The target is a GreA/GreB family elongation factor from Mesorhizobium, or possibly one domain of it, with the sequence: MPTIDSCQLTTKDYTILEVMRERHPIRDETFSSILQRKISSAVVMFREDIPANVVTLSSRVAYRVNDGPAETRIVAHDHMRGLVGMLLPITNPRGLALLGLAEGQSMSIPTADGSLETLTVHEVVY

The starting design is an 86-residue minibinder: EPQFLFGPKGLDPNDLGAQRAVLAKIRAKLARLAVQVREAAAEEGAEEELRILQLEYELWQMMERNVERMIRETRARFRRTGLPPQ

Modelled complex:
């Protein structure tokens, strides 16, 4: 069971996260902490070396929040999305948390009330 | 902080051919990114795209420098340990 914040990012996805950190250094302390955890724990590699079961931008991902029902969304870069409800942008804490996780991997992130929620990747569908 | 990998198992520190092949891939990517940066710089409203491309270019330049250093180290070891054929 993965218990660490490690994630696998393509060079492009990593670069997008760095721009997000640069442009919005402290707008939401919770979001910034998740972003910093992602960047600092990333294993950055060429796109052809990323396993197919790892969430990358534009992946369709089935995931759970805690023990809740599975949800399927497309993890996406925020500013390009017109279809609400199918997209989970990485400007959303859950989308950010899922990016770079492999099937079966989890990441716990804080909620607004200070408690933790755990996101678990069930399936990455292309 | 982040860890950068150059291939599935990393580059063999003694395989100069593989090192040069990866370097060629990196340089091809840099050439494509340079074109994209130039095109984005000329477009109005593409400021975020331009910044992303510039940072990606810098990332690949770092990778280029790392592989170039590896090649230099490999060649130096061959010079120290492998005399020319007699």
């Amino acid at each position: 069971m993965p218990t660490i914040d490690s994630c696998q990012l393509t060079t492009k996805d990593y670069t997008i996260l760095e721009v997000m950190r640069e442009r919005h250094p402290i707008r939401d302390e919770t979001f910034s902490s998740i972003l910093q955890r992602k960047i600092s724990s990333a294993v950055v590699m060429f796109r052809e070396d990323i396993p197919a079961n790892v969430v990358t931008l534009s992946s369709r991902v089935a995931y759970r929040v805690n023990d809740g029902p599975a949800e399927t969304r497309i993890v996406a870069h925020d500013h390009m999305r017109g279809l609400v409800g199918m997209l989970l942008p990485i400007t959303n804490p859950r989308g950010l948390a899922l990016l770079g996780l492999a099937e079966g991997q989890s990441m716990s992130i804080p909620t607004a009330d200070g408690s933790l929620e755990t996101l678990t990747v069930h399936e990455v569908v292309y | 902080e982040p860890q950068f990998l150059f291939g599935p198992k990393g580059l063999d520190p003694n395989d100069l051919g593989a090192q040069r092949a990866v370097l060629a891939k990196i340089r091809a990517k840099l050439a494509r990114l340079a074109v994209q940066v130039r095109e984005a710089a000329a477009e109005e409203g593409a400021e975020e795209e331009l910044r992303i491309l510039q940072l990606e270019y810098e990332l690949w330049q770092m990778m280029e420098r790392n592989v170039e250093r590896m090649i230099r180290e490999t060649r130096a070891r061959f010079r120290r340990t492998g005399l020319p054929p007699q």

The site on the target has a helical face running from T11 to R23, a strand from A42 to M45, an exposed aromatic ring at F46, and the acidic pair E48 and D49 just beyond. The binder lays its N-terminal loop along the strand, where Q3 and L5 make backbone hydrogen bonds, and sets its second helix against the helical face. All structures and outcomes here are predictions from a structural model, plausible but untested by experiment. Each mutant is built from the current lead, initially the starting design, and compared with it.

The first mutant combines E1Q, E56F and L59E, and its hold on the target is predicted to be looser. In the lead, the binder's second helix rests E56 on the target's K12 and T15, and L59 on the target's Y14, while E1 hardly takes part. The model cannot place the mutant with confidence, so its new contacts are unknown. A charge in place of a leucine that covers an aromatic ring is one plausible cost.

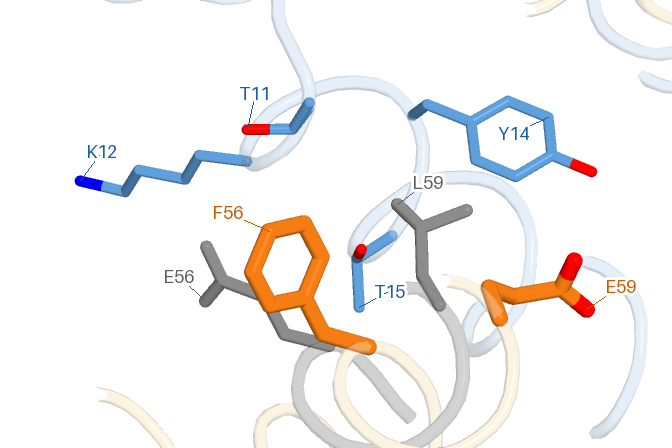
E56F and L59E near the target's T11, K12, Y14 and T15, with old side chains gray, new ones orange and target residues blue. The close-ups each come from a single predicted structure, whose polar contacts are dashed; only those that persist from model to model count as bonds in the text.

For F4Q, F6L and R51N, the computed result is weaker binding. The changes remove the binder's F4 ring from the target's Y14 and V44, and the R51 charge from a salt bridge with the target's E22. F6 only grazes the target's F46. The mutant's pose is again uncertain, so those losses are only candidate explanations.

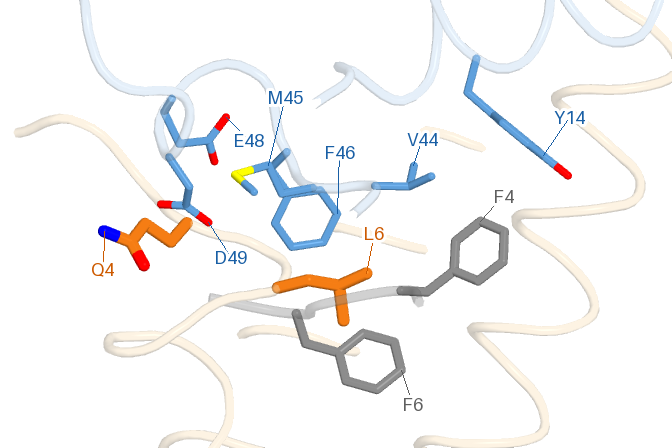
F6L and F4Q, with the mutant laid onto the earlier pose, near the target's Y14, V44, M45, F46, E48 and D49.

With E1Y, F6M and E56Y, predicted binding is about the same as the lead's. In the binder's loop, Y1 stays peripheral and M6 settles against the target's F46. On its helix, Y56 adds the target's T11 to the old K12 and T15 contacts. Touching more surface does not necessarily bring a gain.

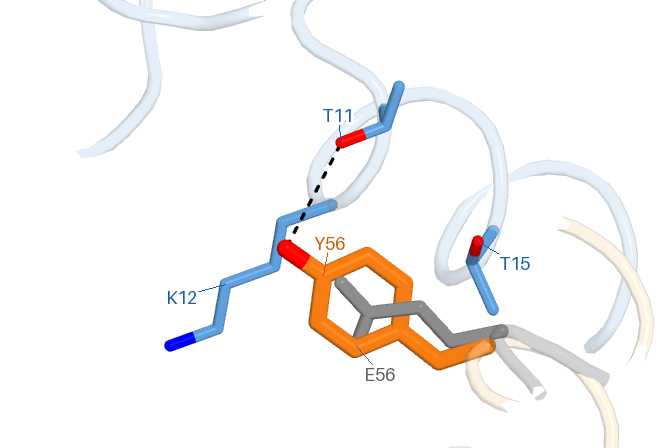
E56Y beside the target's T11, K12 and T15.

The call on E1D, E47N and L55W is neutral for modelled binding. Binder positions 1 and 47 contribute little before or after. Where L55 only brushed the target's helix, W55 lies across its E18, V19 and E22. The ring fills space, but cannot pair with the charges of the two glutamates.

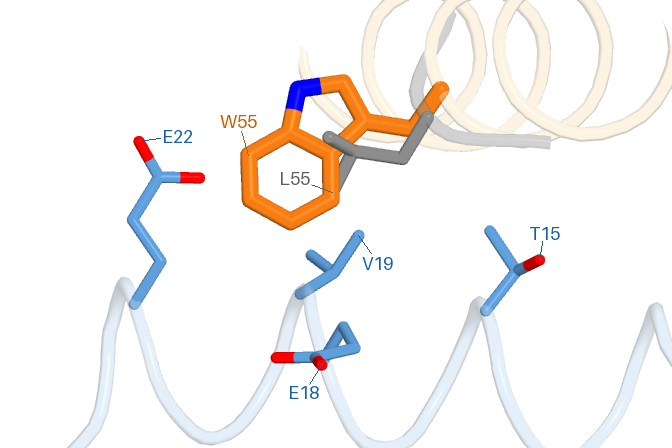
L55W beside the target's T15, E18, V19 and E22.

The mutant carrying E48L, L53Y and L55R is predicted to be by far the stronger binder, and becomes the current lead. The binder's R55 forms a salt bridge with the target's E18 and lays its stem on V19. Arginine suits such a spot, offering both a hydrocarbon chain and a positive tip. L48 packs on the target's R23, which the old glutamate scarcely reached, while Y53 makes no steady contact. Elsewhere, the binder's K25 pairs with the target's E48, and its W60 hydrogen-bonds to T11. The new charge pairs probably help, though no change is tested alone.

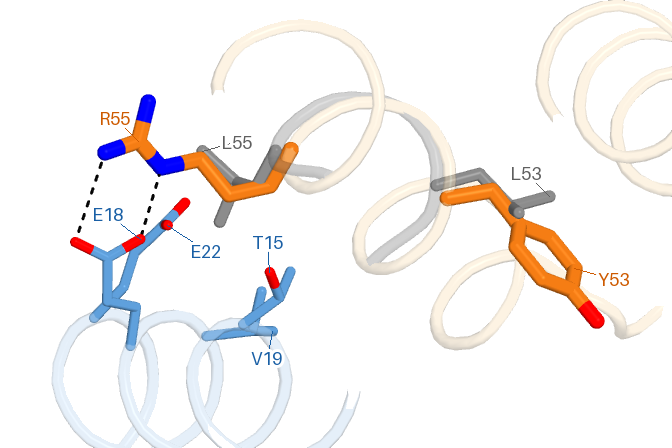
L55R and L53Y, with the target's T15, E18, V19 and E22.

F4W, F6T and R51F are strongly unfavorable for predicted binding. The binder's W4 keeps the old ring's contacts, but T6 leaves the target's F46. F51 still covers the target's V19 but cannot form a salt bridge with E22, which the binder's R55 picks up. Losing both aromatic packing and a positive charge may explain the drop.

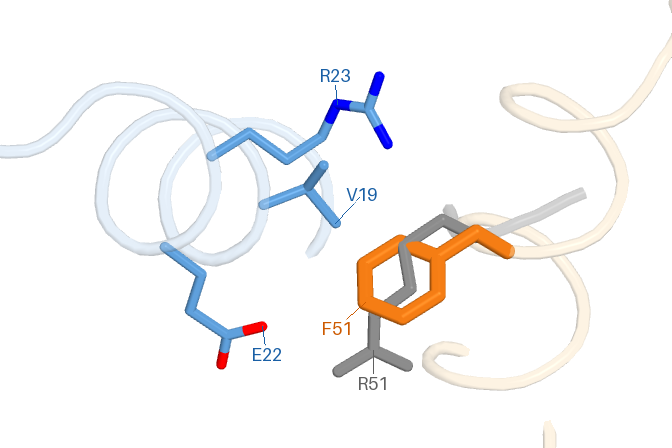
R51F beside the target's V19, E22 and R23.

F6Y, R20L and M62Q leave the modelled hold much tighter, and all three pass into the current lead. The binder's Y6 packs on the target's F46 as phenylalanine did, and positions 20 and 62 have no steady target contact in either form. Further off, the binder's L59 gains packing on the target's Y14 and its M63 on F46, while E56 and W60 lose hydrogen bonds to T11. The helix may sit more snugly, but the changed residues' own contacts do not explain the gain.

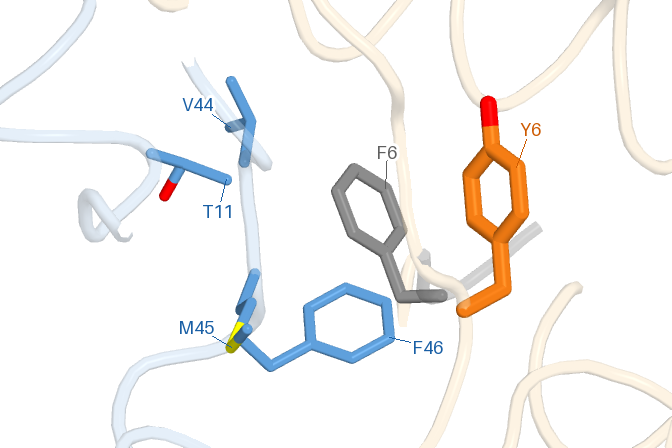
F6Y among the target's T11, V44, M45 and F46.

Much weaker binding is computed for R51Q, I52V and R55W. The binder's V52 keeps the isoleucine's contacts with the target's I16 and V19. Q51 hydrogen-bonds to the target's R23 and W55 spreads over its helix, but the salt bridges to E22 and E18 are both gone. Tryptophan at 55 was tolerated in place of leucine, whereas here it displaces a charge pair, which likely matters.

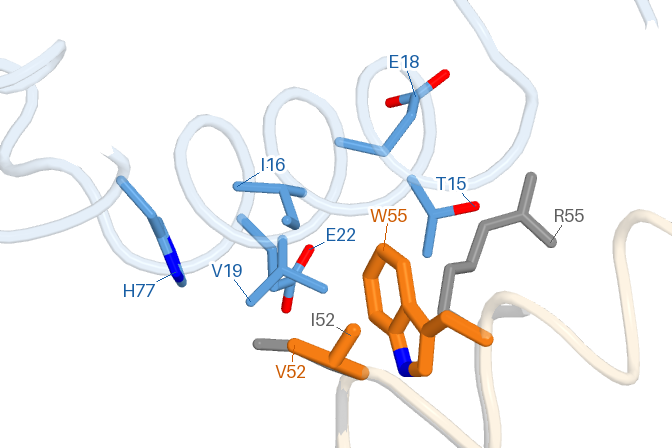
R55W and I52V near the target's T15, I16, E18, V19, E22 and H77.

The mutant with F4E, Y6E and E56H proves far inferior in predicted binding. The binder's H56 gains hydrogen bonds to the target's T11 and the backbone of K12, but the loop fares poorly. E4 trades packing on the target's V44 for a backbone bond, E6 leaves F46, and Q3 loses its backbone pairing with V44. Glutamates seem a poor match for a hydrophobic patch with acidic neighbors.

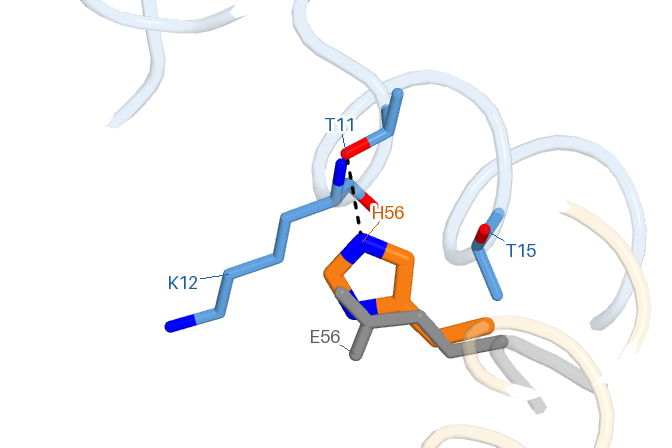
E56H beside the target's T11, K12 and T15.

F4M, V22F and I26V earn a strongly unfavorable call for modelled binding. The binder's M4 still meets the target's V44. On the first helix, F22 still meets the target's F46, while V26 loses a marginal contact with it. However, the binder's Y6 comes off F46, L59 off Y14 and M63 off T11. One reading is that the larger ring at 22 crowds the residues around F46.

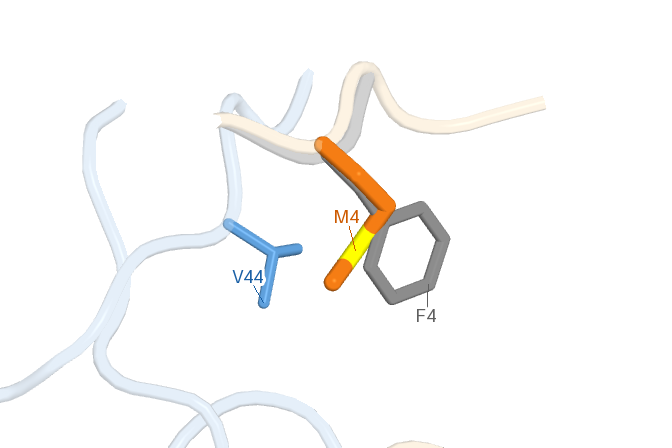
F4M beside the target's V44.

Q3F, L59N and M63Y make what is expected to be a much weaker binder. F3 preserves the backbone bonds to the target's A42 and V44, which need no particular side chain. The binder's N59 exchanges packing on the target's T11 and Y14 for a hydrogen bond to E18, and Y63 loses the methionine's contacts with T11 and F46. The loss of this nonpolar cover is the likelier cause.

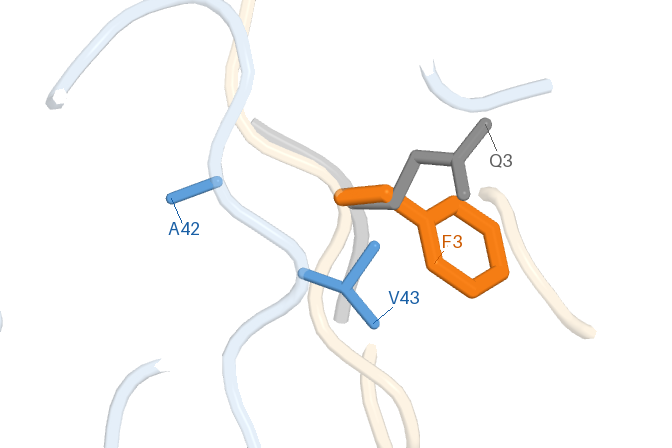
Q3F beside the target's A42 and V43.

E1M, P2H and M63D are highly unfavorable for computed binding. None of the new side chains holds a steady contact, whereas the binder's P2 packed on the target's Y14 and A42, and its M63 on T11 and F46. Q3 also loses its backbone bonds to the strand, and F4 leaves the target's V44. Proline's rigidity may help align the loop, and a short, charged aspartate is a poor substitute for methionine.

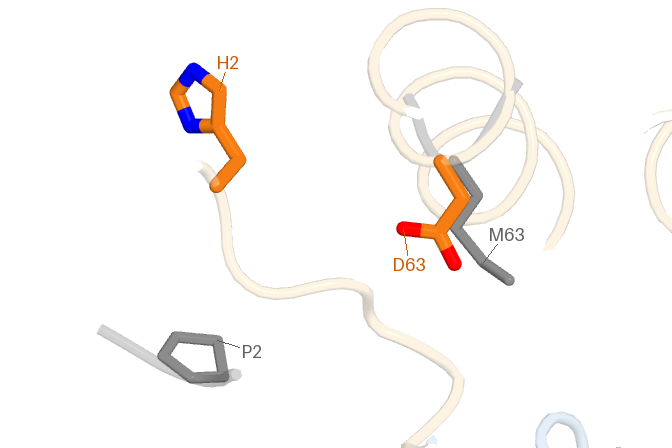
P2H and M63D, with the old binder laid onto the new pose and no target residue near enough to be drawn.

I52L, L59M and M63E leave the predicted hold far looser. The first two changes keep their contacts, with the binder's L52 also reaching the target's T15. E63 abandons the target's T11 and F46, and the binder's V22 and L48 lose their packing too. New salt bridges elsewhere do not compensate. Tyrosine, aspartate and glutamate at 63 all lose the same contacts, which suggests that methionine's flexible, nonpolar chain matters.

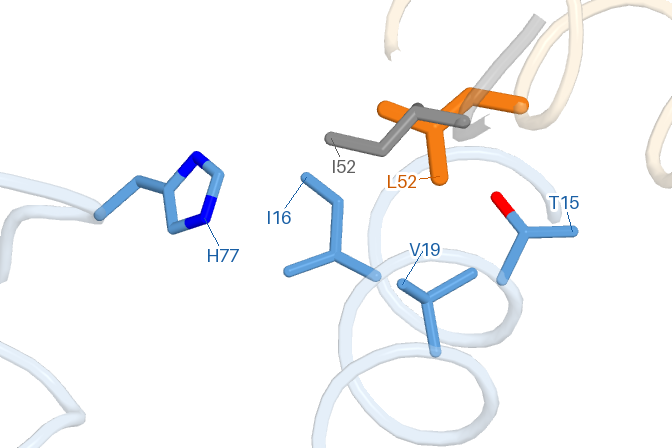
I52L near the target's T15, I16, V19 and H77.

For P8K, I52V and W60Y, the model gives tighter binding, and this mutant becomes the current lead. The binder's Y60 keeps the tryptophan's packing on the target's T11 and F46 and adds a hydrogen bond to T11. V52 stays on the target's V19 while shifting from I16 to K12, and K8 touches D49 as proline did, without a salt bridge. The binder's I26 also settles on F46. Tyrosine's combination of ring and hydroxyl plausibly contributes. I52V appeared in an earlier losing mutant too, a reminder that a change shares its companions' outcome.

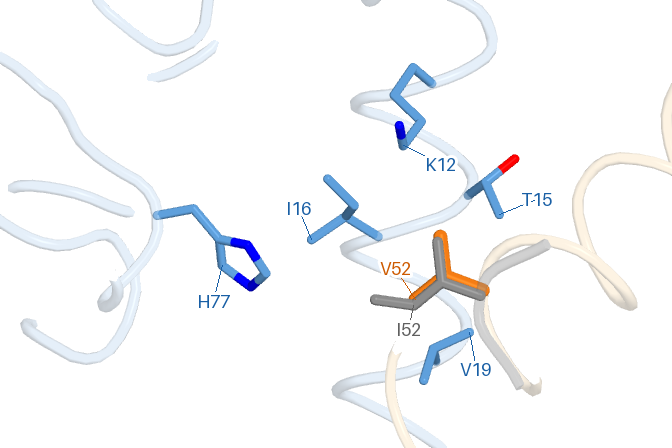
I52V near the target's K12, T15, I16, V19 and H77.

Against this lead, the mutant with F4S, L48I and R51Y shows inferior predicted binding. The binder's S4 makes backbone bonds to the strand in place of side-chain packing, while Q3 and L5 lose theirs to the target's V44, as though the loop has slipped. I48 no longer packs on the target's R23. Y51 does, but offers E22 only a hydrogen bond in place of a salt bridge.

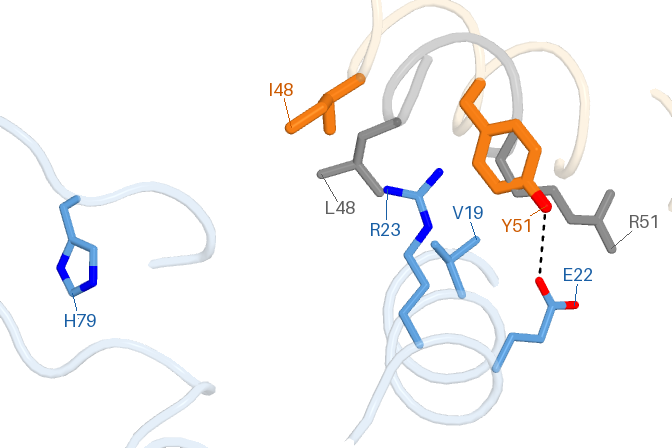
R51Y and L48I near the target's V19, E22, R23 and H79.

The call on L48I, R51Q and R55P is unfavorable for computed binding. The binder's I48 again misses the target's R23, and Q51 turns toward that arginine. P55 retains only the contact with the target's V19. Both salt bridges to the target's helix disappear, a likely cost, and proline, lacking a backbone NH, may also strain the binder's helix.

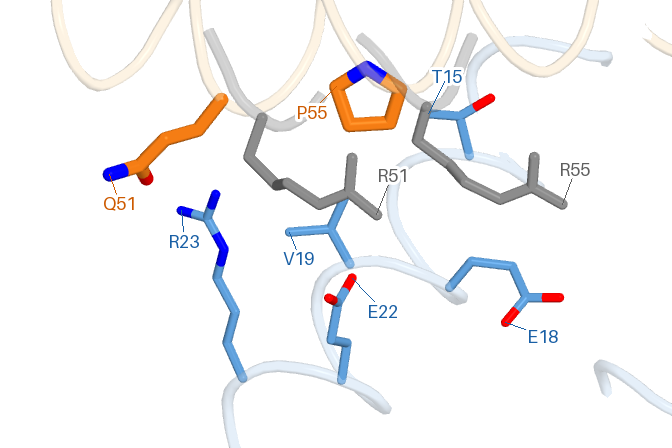
R55P and R51Q near the target's T15, E18, V19, E22 and R23.

K8Y, R51D and Y60L give a binder predicted to be weaker. Y8 loses the target's D49, as does the backbone of the binder's G7. L60 keeps the packing on the target's T11 and F46 but cannot make the hydroxyl's bond. D51 gives up the target's V19 and E22 for a salt bridge with R23. Neither this pair nor new ones from the binder's K25 and K29 appear to repay the losses.

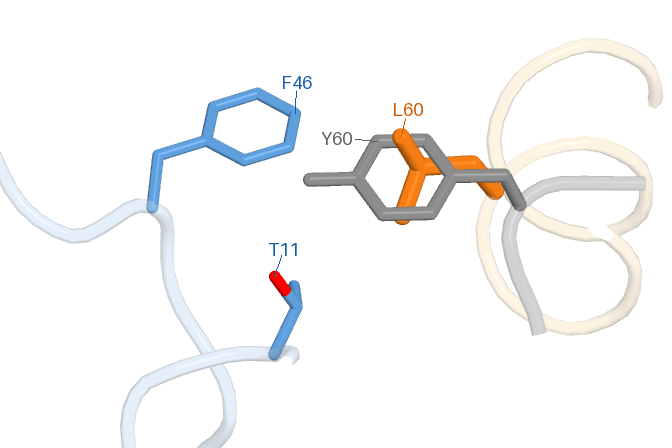
Y60L beside the target's T11 and F46.

L5M, K8P and L83A are neutral for predicted binding. The binder's M5 preserves the backbone bond to the target's V44 and the packing on M45, and adds V43. P8 only grazes the target's D49, and position 83 stays out of the interface. That proline can return so cheaply suggests K8 was not the main source of the earlier gain.

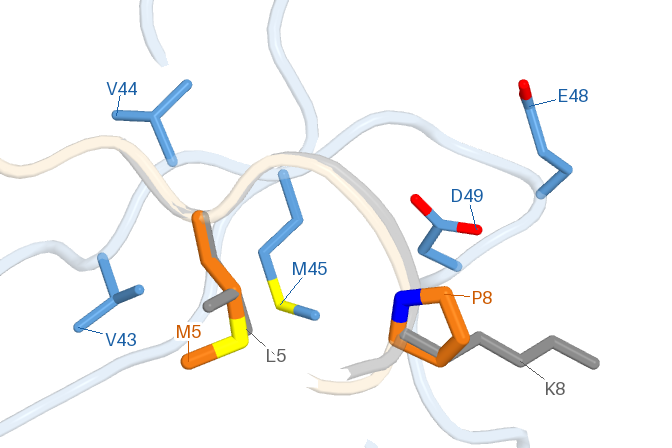
L5M and K8P near the target's V43, V44, M45, E48 and D49.

L5K, Y6H and L48R leave the modelled hold looser. The binder's K5 keeps its backbone bond and lies on the target's V43 and M45, while H6 stays on F46 and K8 loses D49. R48 puts a positive charge close to the target's R23, where leucine had packed. Repulsion is a reasonable suspect, as is a charged lysine on the nonpolar strand.

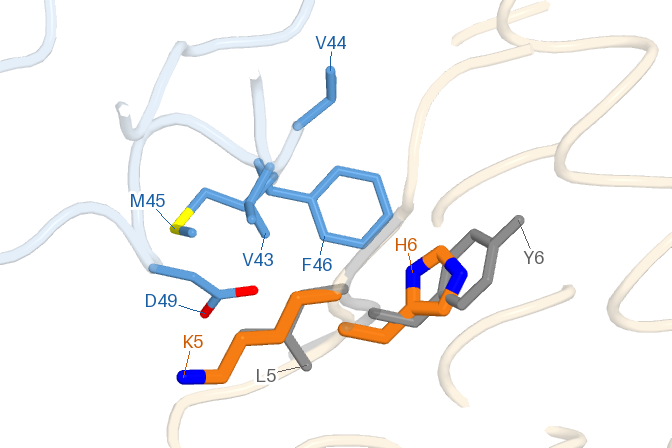
L5K and Y6H near the target's V43, V44, M45, F46 and D49.

The best design overall is therefore the lead that took on P8K, I52V and W60Y, having inherited E48L, L53Y, L55R, F6Y, R20L and M62Q. It has a confidently modelled interface and is predicted to bind far better than the starting design. Its sequence is: EPQFLYGKKGLDPNDLGAQLAVLAKIRAKLARLAVQVREAAAEEGAELELRVYQREYELYQQMERNVERMIRETRARFRRTGLPPQ

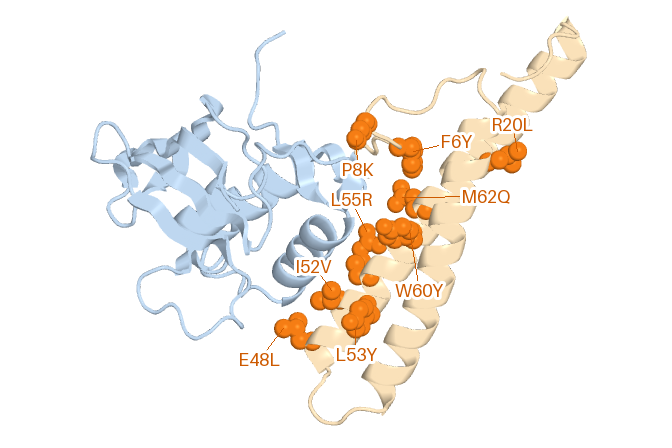
The whole final complex, with the target pale blue, the binder pale orange and side chains that differ from the start as orange spheres.

Along the target's strand, the predictions favor a loop that pairs its backbone with V44 through binder positions 3 and 5, supported by P2, F4 and a leucine or methionine at 5. Around the target's T11, Y14 and F46, they favor close nonpolar cover from the binder's Y6, V22, I26, L59 and M63, with a tyrosine at 60 that both packs and hydrogen-bonds. On the target's helix, they favor arginines at binder positions 51 and 55 to meet E22 and E18, a compact hydrophobic residue at 52 over V19, and leucine at 48 against R23. The binder's K25 adds a charge pair with the target's E48.

The predictions disfavor acidic residues at binder positions 4, 6, 59 and 63, extra bulk at 22, a positive charge at 48, and giving up either arginine for additional packing. Because every change is tested in company, these preferences are inferences, and the best supported are those that recur, for F4, R51 and M63.